User: What is the target, and where does the binder sit on it?

Reply: The target is a bacterial Rieske (2Fe-2S) protein. The binder, a nanobody, sits along an exposed strand edge near the target's C-terminal end and against a neighbouring loop near its N-terminus.

User: Here are the sequences, each numbered sequentially, with no antibody numbering scheme.

Target: MVNSQYQREFGTWIIRLQDGRFFAMESRCTHLGCTPSWMESQKKFKCPCHGSGYYITGLNFEGPAPRPMDRFKISIAEDGQLQVDKTIKYPGIPGRESNEVYPQSLLKA

Starting nanobody: QVQLVESGGGSVQAGGSLRLSCVASGDISSIISMGWFRQAPGKEREGVAALLVGSGNTYYADSVKGRFTVSLDNAKNTVYLQMNSLKPEDTALYYCAANTILRVGSDPFSNFNYWGQGTQVTVSA

The predicted pose of the binder on its target:
């Protein structure tokens, strides 16, 4: 599930995987910085500028994007709410799933 | 990391005006909101004005509404606080602050985690 509530104001998607884990992803295409759209029926992000496509995990699979979209640190605050620290980034590594490279980017709730 | 440098503080008589400036540097793209806080001697630090960088929405403490205006110059990475109709009770050390933490359900003066050194504002009766 892709939560886009924070995309326009905060440049961030909050994503819940089917296994219940969460991660926060910068809503910024790694090609030239356009904002991709989540296409729910096709289960992909698609960048309108040059056609880059990304899986829900942020892994790029088509178009000119050179690497997966970046993630931010996500945690549970003391009051039980989700929080995202945008100063702590996990940059996407070409050809690699960020779930595997950055297990610390995933939050089990 | 975000660095914040305030300027523009000083002494004025009641009814006067001052404009504070705060230049942000470093990890600018991580900034969600910028704001101004103040602390008078013997009092707790309080939020004065805040601005969401994405929308430009602004928030003010009740005690300053209609007198103070916060604004942002994105080209200069500078937030301003225009203070009009100053009162002696506005005397305080004023801090610029930035928030880089997105937190569900928080109010506009929460989660500020980067702070300037402060600039003194003194308003004489």
């Amino acid at each position: 599930m892709v939560n886009s509530q924070y995309q326009r104001e905060f440049g961030t998607w909050i994503i819940r995987l089917q296994d219940g884990r969460f991660f926060a992803m910068e809503s910024r295409c790694t090609h030239l910085g356009c904002t991709p759209s989540w296409m729910e029926s096709q289960k992909k992000f698609k960048c309108p500028c040059h056609g880059s496509g990304y899986y829900i995990t942020g892994l790029n699979f088509e178009g000119p994007a050179p690497r997966p979209m970046d993630r931010f640190k996500i945690s549970i605050a003391e009051d039980g709410q989700l929080q995202v620290d945008k100063t702590i980034k996990y940059p996407g590594i070409p050809g690699r799933e960020s779930n595997e490279v950055y297990p610390q980017s995933l939050l089990k709730a | 990391q975000v660095q914040l440098v305030e300027s523009g503080g000083g002494s004025v008589q009641a009814g006067g005006s001052l404009r504070l400036s705060c230049v942000a540097s470093g990890d600018i793209s991580s900034i969600i909101s910028m704001g101004w806080f103040r602390q008078a001697p013997g009092k707790e630090r309080e939020g004065v004005a805040a601005l969401l960088v994405g929308s430009g929405n602004t928030y003010y403490a009740d005690s300053v509404k209609g007198r103070f205006t916060v604004s942002l110059d994105n080209a200069k990475n500078t937030v301003y606080l225009q203070m009009n109709s100053l009162k002696p009770e506005d005397t305080a050390l004023y801090y610029c602050a930035a928030n880089t933490i997105l937190r569900v359900g928080s109010d506009p003066f929460s989660n500020f985690n980067y702070w300037g050194q402060g600039t003194q504002v003194t308003v004489s009766a």

How should I read the comparisons?

Reply: All structures and outcomes here are model predictions, with no experimental test behind them. Replacements are always in the nanobody, and each variant is compared with its parent, the best design so far.

User: What happens with Ser33 to Ala in CDR1 and Val104 to Ile in CDR3?

Reply: Ser33 makes no lasting contact, while Val104 rests against the target's Tyr6 and Gln81 and shares a backbone hydrogen bond with Leu82. The variant is predicted to boost binding and becomes the parent. Ile104 keeps that bond and now packs against Tyr6 and Leu82. Its extra carbon may fill this hydrophobic patch better, though Ala33, still out of contact, could contribute indirectly.

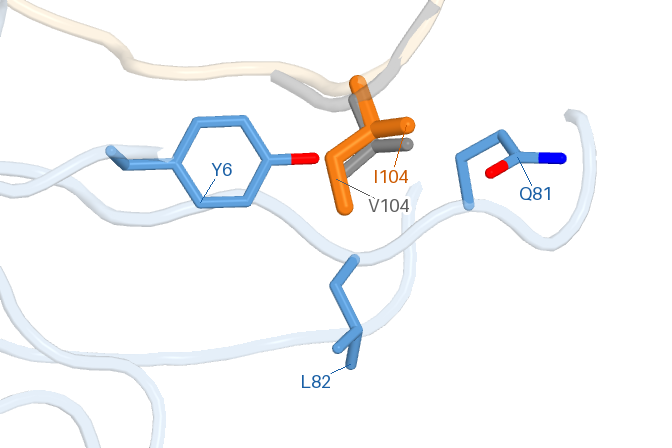
Val104 to Ile beside Tyr6, Gln81 and Leu82, with the old side chain gray, the new one orange and target residues blue. Each close-up shows one of several predicted models, with close polar atoms joined by dashes; only those that persist from model to model count as bonds in the text.

User: What about Ser30 to Asp with Ile104 to Met?

Reply: Ser30, in CDR1, lies against the target's Lys86 and Thr87, and Ile104 against Tyr6 and Leu82. This pair scores far below the parent. No reliable bound arrangement emerges, so there are no new contacts to read. A larger, charged residue may fit poorly at position 30, but the two effects are not separated.

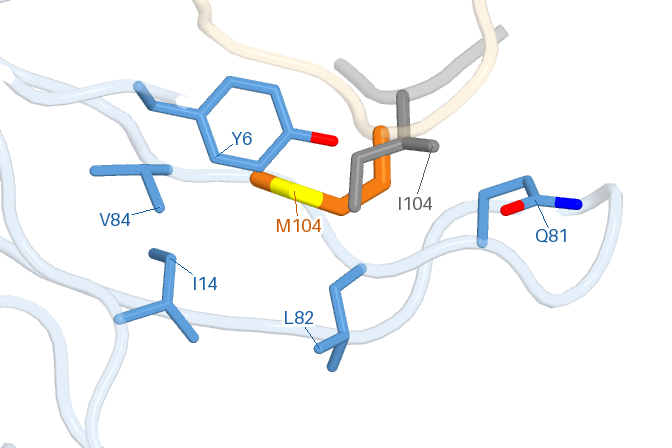
Ile104 to Met near the target's Tyr6, Ile14 and Leu82.

User: And Ile32 to Phe with Thr100 to Ser?

Reply: Ile32 touches the target's Phe10 and Lys86. Thr100, in CDR3, bonds backbone to backbone with Lys86 and leans on Thr87. The change is predicted to diminish binding sharply, leaving the nanobody's placement uncertain. The ring may crowd position 32, or serine may miss threonine's methyl group.

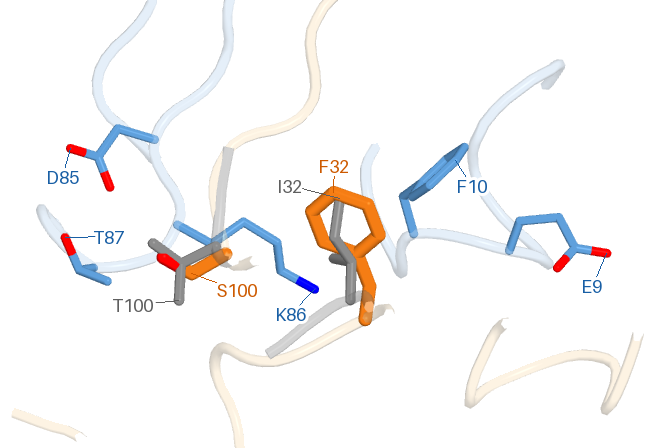
Thr100 to Ser and Ile32 to Phe by the target's Phe10, Lys86 and Thr87.

User: Suppose Ile32 to Phe comes with Ile101 to Phe and Ile104 to Thr.

Reply: Ile101 lies over the target's Gln83 and Asp85, while Ile32 meets Phe10 and Lys86, and Ile104 meets Tyr6 and Leu82. The variant scores well below the parent and has no trustworthy docked structure. Phe32 is again a suspect, but so are a second bulky ring and a polar threonine on a hydrophobic patch.

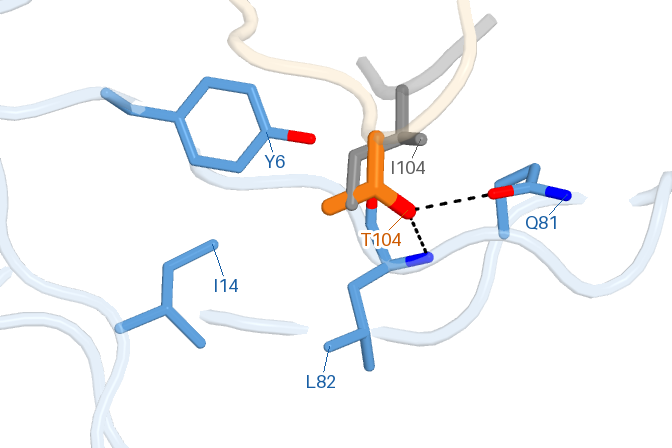
Ile104 to Thr near the target's Tyr6, Ile14 and Leu82.

User: How do Ser30 to Asp, Gly54 to Asn and Ile101 to Thr fare?

Reply: Gly54, in CDR2, hydrogen-bonds through its backbone to the target's Glu9. Ser30 contacts Lys86 and Thr87, and Ile101 contacts Gln83 and Asp85. Together the replacements are predicted to diminish binding greatly, and the complex cannot be modelled with confidence. Asp30 has now appeared in two steep declines, suggesting that the nearby lysine is not enough to make an acid welcome.

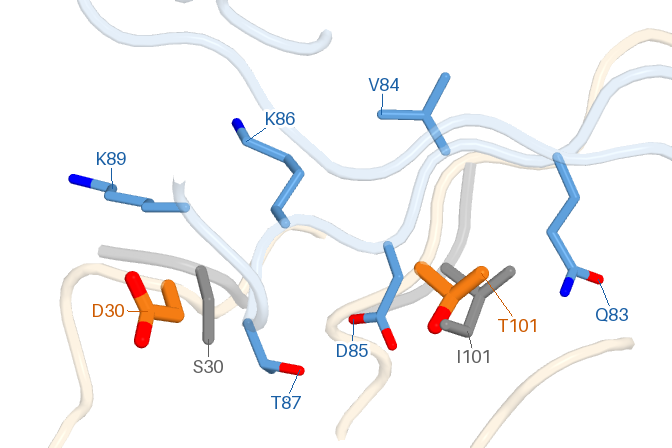
Ile101 to Thr and Ser30 to Asp along the target's Gln83, Asp85, Lys86 and Thr87.

User: What of Ile32 to Leu, Arg103 to Lys and Tyr114 to Thr?

Reply: Ile32 sits against the target's Phe10 and Lys86. In CDR3, Arg103 packs against Ala77 and Gln83 and forms salt bridges with Glu78 and Asp79, while Tyr114 grazes Thr87. The variant scores about level with the parent, which stays.

Leu32 keeps both contacts, Lys103 retains only the Asp79 bridge, and Thr114 loses touch. Elsewhere, the nanobody's Ile104 reaches Ile14, its Ser106 hydrogen-bonds to Gln81, and its Pro108 meets Phe10. These gains may offset the losses.

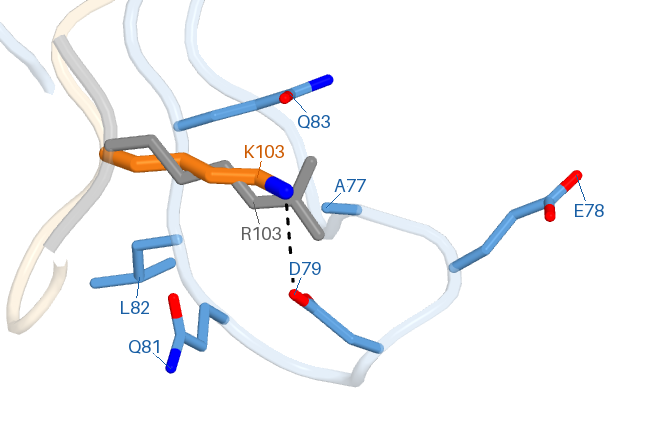
Arg103 to Lys facing the target's Ala77, Glu78, Asp79 and Gln83.

User: And Ser29 to Gly with Ser30 to Arg?

Reply: Ser29 only brushes the target's Lys86, while Ser30 rests on Lys86 and Thr87. The result scores far below the parent, with no dependable placement. Since variants with either charge at position 30 fare badly, size may be the issue, although glycine could also loosen CDR1.

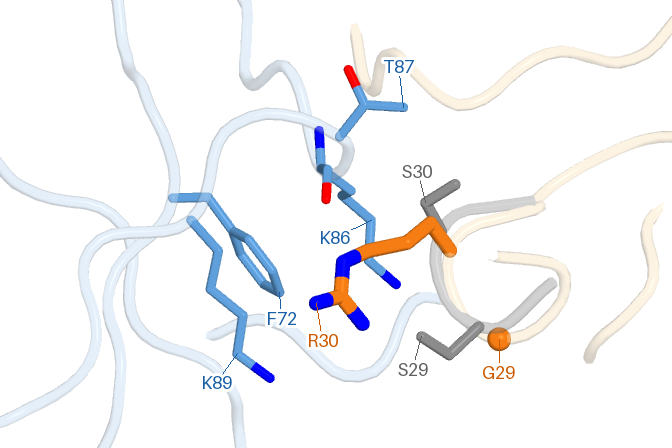
Ser30 to Arg and Ser29 to Gly near the target's Lys86, Thr87 and Lys89.

User: What do Gly54 to Arg and Pro108 to Val do?

Reply: Gly54 offers just its backbone bond to the target's Glu9, and Pro108 has no persistent contact. This pair is predicted to boost binding, so it carries forward. Arg54 lies along Glu9, Phe10 and Gly11 and hydrogen-bonds to the backbone of Arg8, although the nanobody's Ser55 loses its backbone bond to Glu9. Arginine's reach and polar tip plausibly suit this loop, but Val108, which stays out of contact, may also matter.

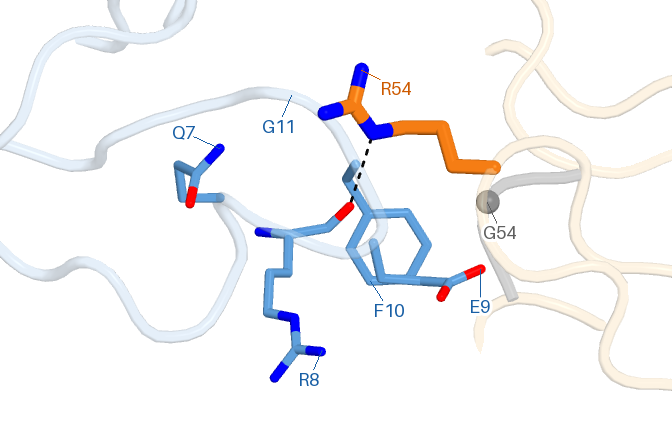
Gly54 to Arg along the target's loop from Gln7 to Gly11.

User: What about Val53 to Thr, Ser106 to Ala and Asp107 to Glu?

Reply: Neither Val53 in CDR2 nor the two CDR3 residues touch the target consistently. The variant scores above the parent and replaces it. Ala106 just skims the target's Gln81 and the other two remain apart, so the contacts do not explain the gain.

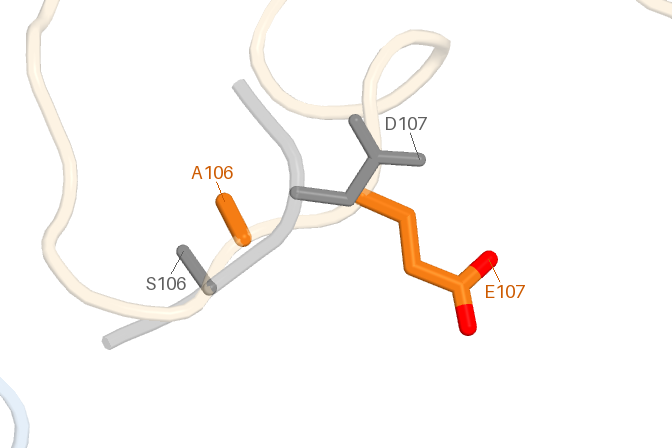
Ser106 to Ala and Asp107 to Glu, with no target residue near enough to draw.

User: And Leu52 to Phe with Leu102 to Ala?

Reply: Leu52, in CDR2, touches the target's Glu9. Leu102, in CDR3, nestles against Tyr6 and Phe10 and pairs its backbone with Val84. The variant is predicted to diminish binding severely. Ala102 keeps the backbone bond and Phe10 but loses Tyr6, probably leaving a hydrophobic gap. Phe52 adds contact with Phe10, and Arg54 gains contacts with Gln7 and Arg8, yet the design still falls.

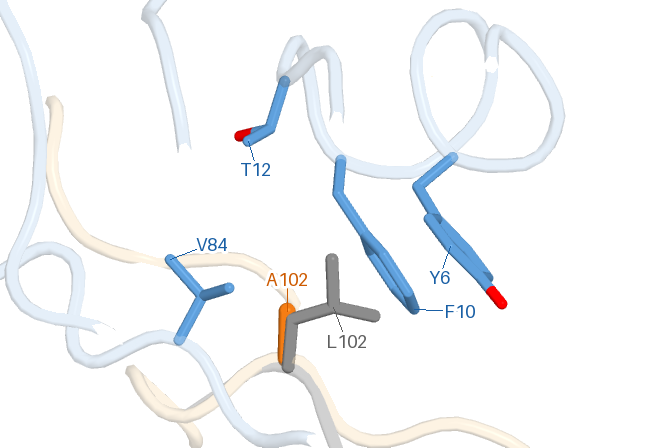
Leu102 to Ala among the target's Tyr6, Phe10, Thr12 and Val84.

User: How about Asp27 to Glu with Ile104 to Met?

Reply: Asp27, in CDR1, grazes the target's Thr87, and Ile104 contacts Tyr6 and Leu82. Predicted binding is essentially unchanged, so the parent stays. Both new residues keep the old contacts, including the backbone bond to Leu82. Methionine seems tolerable here, which points to Asp30 as the likelier problem in their earlier pairing.

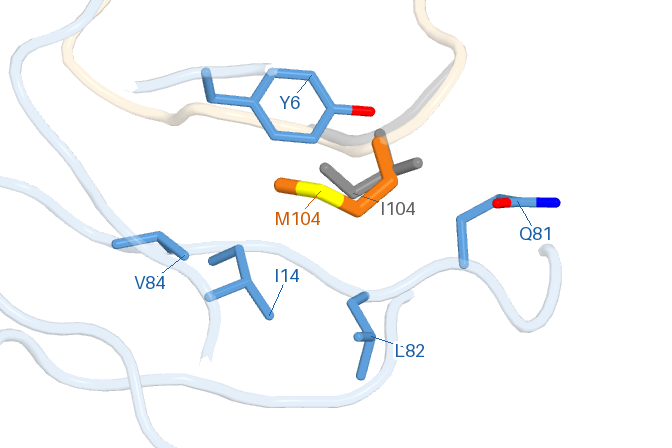
Ile104 to Met beside the target's Tyr6, Gln81 and Leu82.

User: What follows from Ser29 to Asp and Asn99 to Asp?

Reply: In this parent, neither Ser29 nor CDR3's Asn99 holds a contact with the target. The pair scores below the parent. Neither aspartate makes a contact, and the nanobody's Arg103 slips off the target's Ala77. The added negative charge may disturb the loops, but the contacts say little.

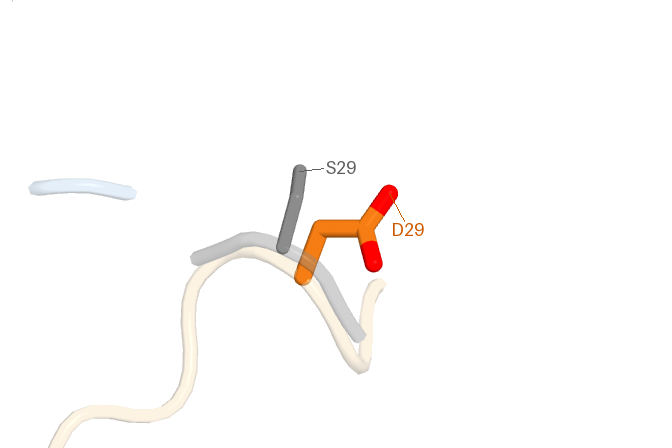
Ser29 to Asp, with no target residue within drawing range.

User: And Leu102 to Phe with Tyr114 to Thr?

Reply: Leu102 packs against the target's Tyr6 and Phe10, while Tyr114 lightly touches Thr87. These replacements are predicted to diminish binding. Phe102 keeps its contacts and the backbone bond to Val84, and adds packing against Thr12 and Val84, while Thr114 loses touch. Thr114 appeared earlier in a level variant, so I suspect the ring fits less well despite touching more.

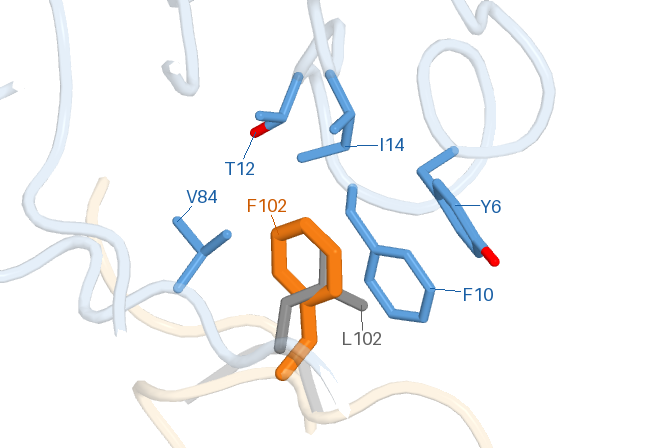
Leu102 to Phe among the target's Tyr6, Phe10, Thr12 and Val84.

User: What about Ser30 to Glu with Arg54 to Leu?

Reply: Ser30 rests on the target's Lys86 and Thr87, and Arg54 spans Arg8 through Gly11. This variant scores far below the parent. Glu30 keeps both contacts but gains no salt bridge. Leu54, shorter and without a polar tip, touches only Glu9. The nanobody's Leu52 picks up Phe10 and its Asn57 hydrogen-bonds to Glu9, apparently too little compensation. Either replacement could be responsible.

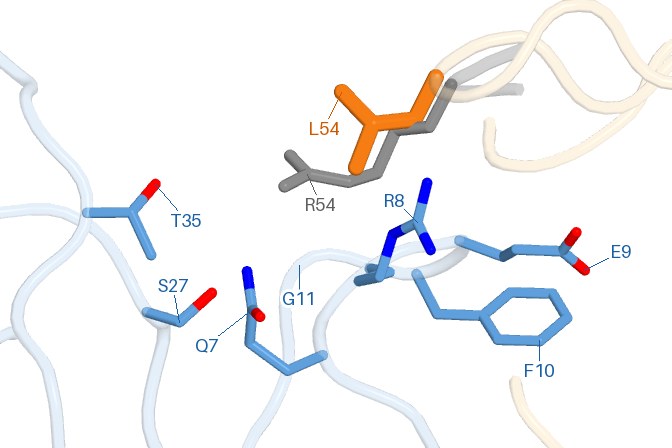
Arg54 to Leu beside the target's Arg8, Glu9, Phe10 and Gly11.

User: How do Asp27 to Asn, Ile101 to Asn and Arg103 to His compare?

Reply: Asp27 brushes the target's Thr87, and Ile101 covers Gln83 and Asp85. Arg103 packs against Ala77 and Gln83, hydrogen-bonds to Gln83 and forms a salt bridge with Asp79. The trio is predicted to boost binding and becomes the parent.

Asn101 hydrogen-bonds to Gln83 and His103 to Asp79, Asn27 still brushes Thr87, and Arg54 adds a bond to Gln7's backbone. Compact polar side chains may suit this polar face of the strand, though no single replacement can take the credit.

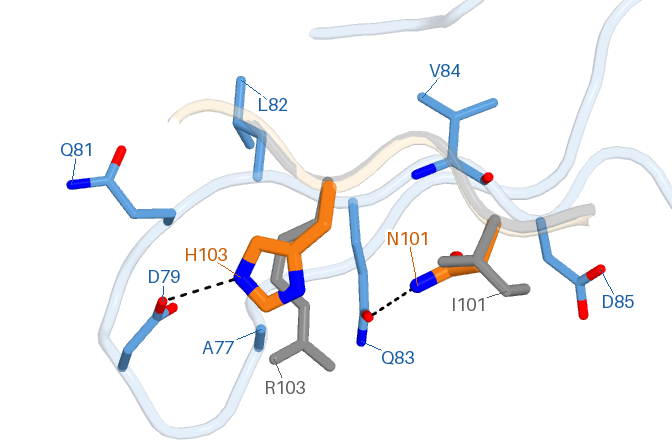
Arg103 to His and Ile101 to Asn near the target's Asp79, Gln83 and Asp85.

User: And Leu52 to Met, Leu102 to Phe and Ile104 to His?

Reply: Leu52 touches the target's Glu9. Leu102 now contacts Tyr6, Phe10, Thr12 and Val84, and Ile104 contacts Tyr6, Ile14 and Leu82. The variant scores far below the parent. The backbone bonds survive and Met52 adds Phe10, but Phe102 loses Thr12. His104 hydrogen-bonds to Tyr6 and packs against it and Gln81, giving up packing on Ile14 and Leu82. Weaker hydrophobic packing is a likely cause.

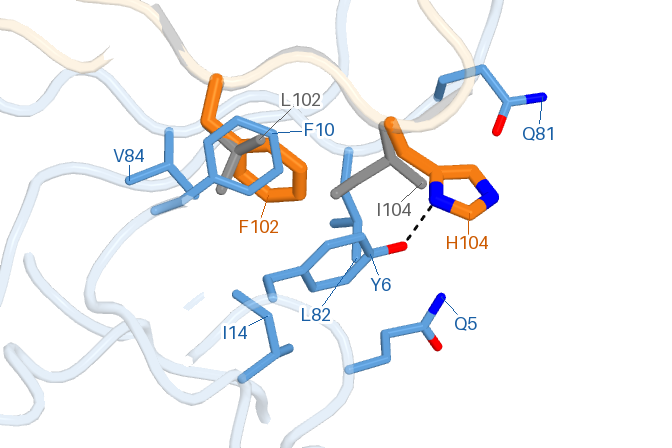
Leu102 to Phe and Ile104 to His near the target's Tyr6, Phe10, Ile14 and Leu82.

User: Which design comes out best overall?

Reply: It is the parent carrying Asn27, Ala33, Thr53, Arg54, Asn101, His103, Ile104, Ala106, Glu107 and Val108. It scores far above the starting nanobody, and its interface is predicted with confidence.

Final nanobody: QVQLVESGGGSVQAGGSLRLSCVASGNISSIIAMGWFRQAPGKEREGVAALLTRSGNTYYADSVKGRFTVSLDNAKNTVYLQMNSLKPEDTALYYCAANTNLHIGAEVFSNFNYWGQGTQVTVSA

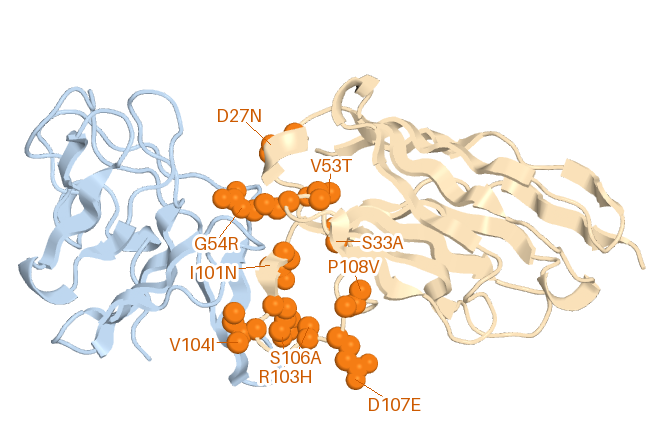
The whole final complex, with the target pale blue, the nanobody pale orange and side chains that differ from the start as orange spheres.

User: So what does this target want from a binder?

Reply: The predictions favor a CDR3 that pairs with the target's strand edge, with the backbones of Thr100, Leu102 and Ile104 bonding to Lys86, Val84 and Leu82. Positions 102 and 104 prefer nonaromatic hydrophobic side chains against the patch around the target's Tyr6, Phe10 and Ile14: leucine at 102, and isoleucine or perhaps methionine at 104. Positions 101 and 103 suit hydrogen-bonding residues facing Gln83 and Asp79, and a salt bridge appears optional.

Outside CDR3, they favor arginine at 54 along the target's Gln7 to Gly11 loop, Leu52 and Ser55 by Glu9, a small serine at 30, and isoleucine or leucine at 32.

They disfavor larger, charged residues at 30, phenylalanine at 32, alanine or phenylalanine at 102, polar residues at 104, and paired aspartates at 29 and 99. Every variant combines replacements, so each of these preferences remains an inference.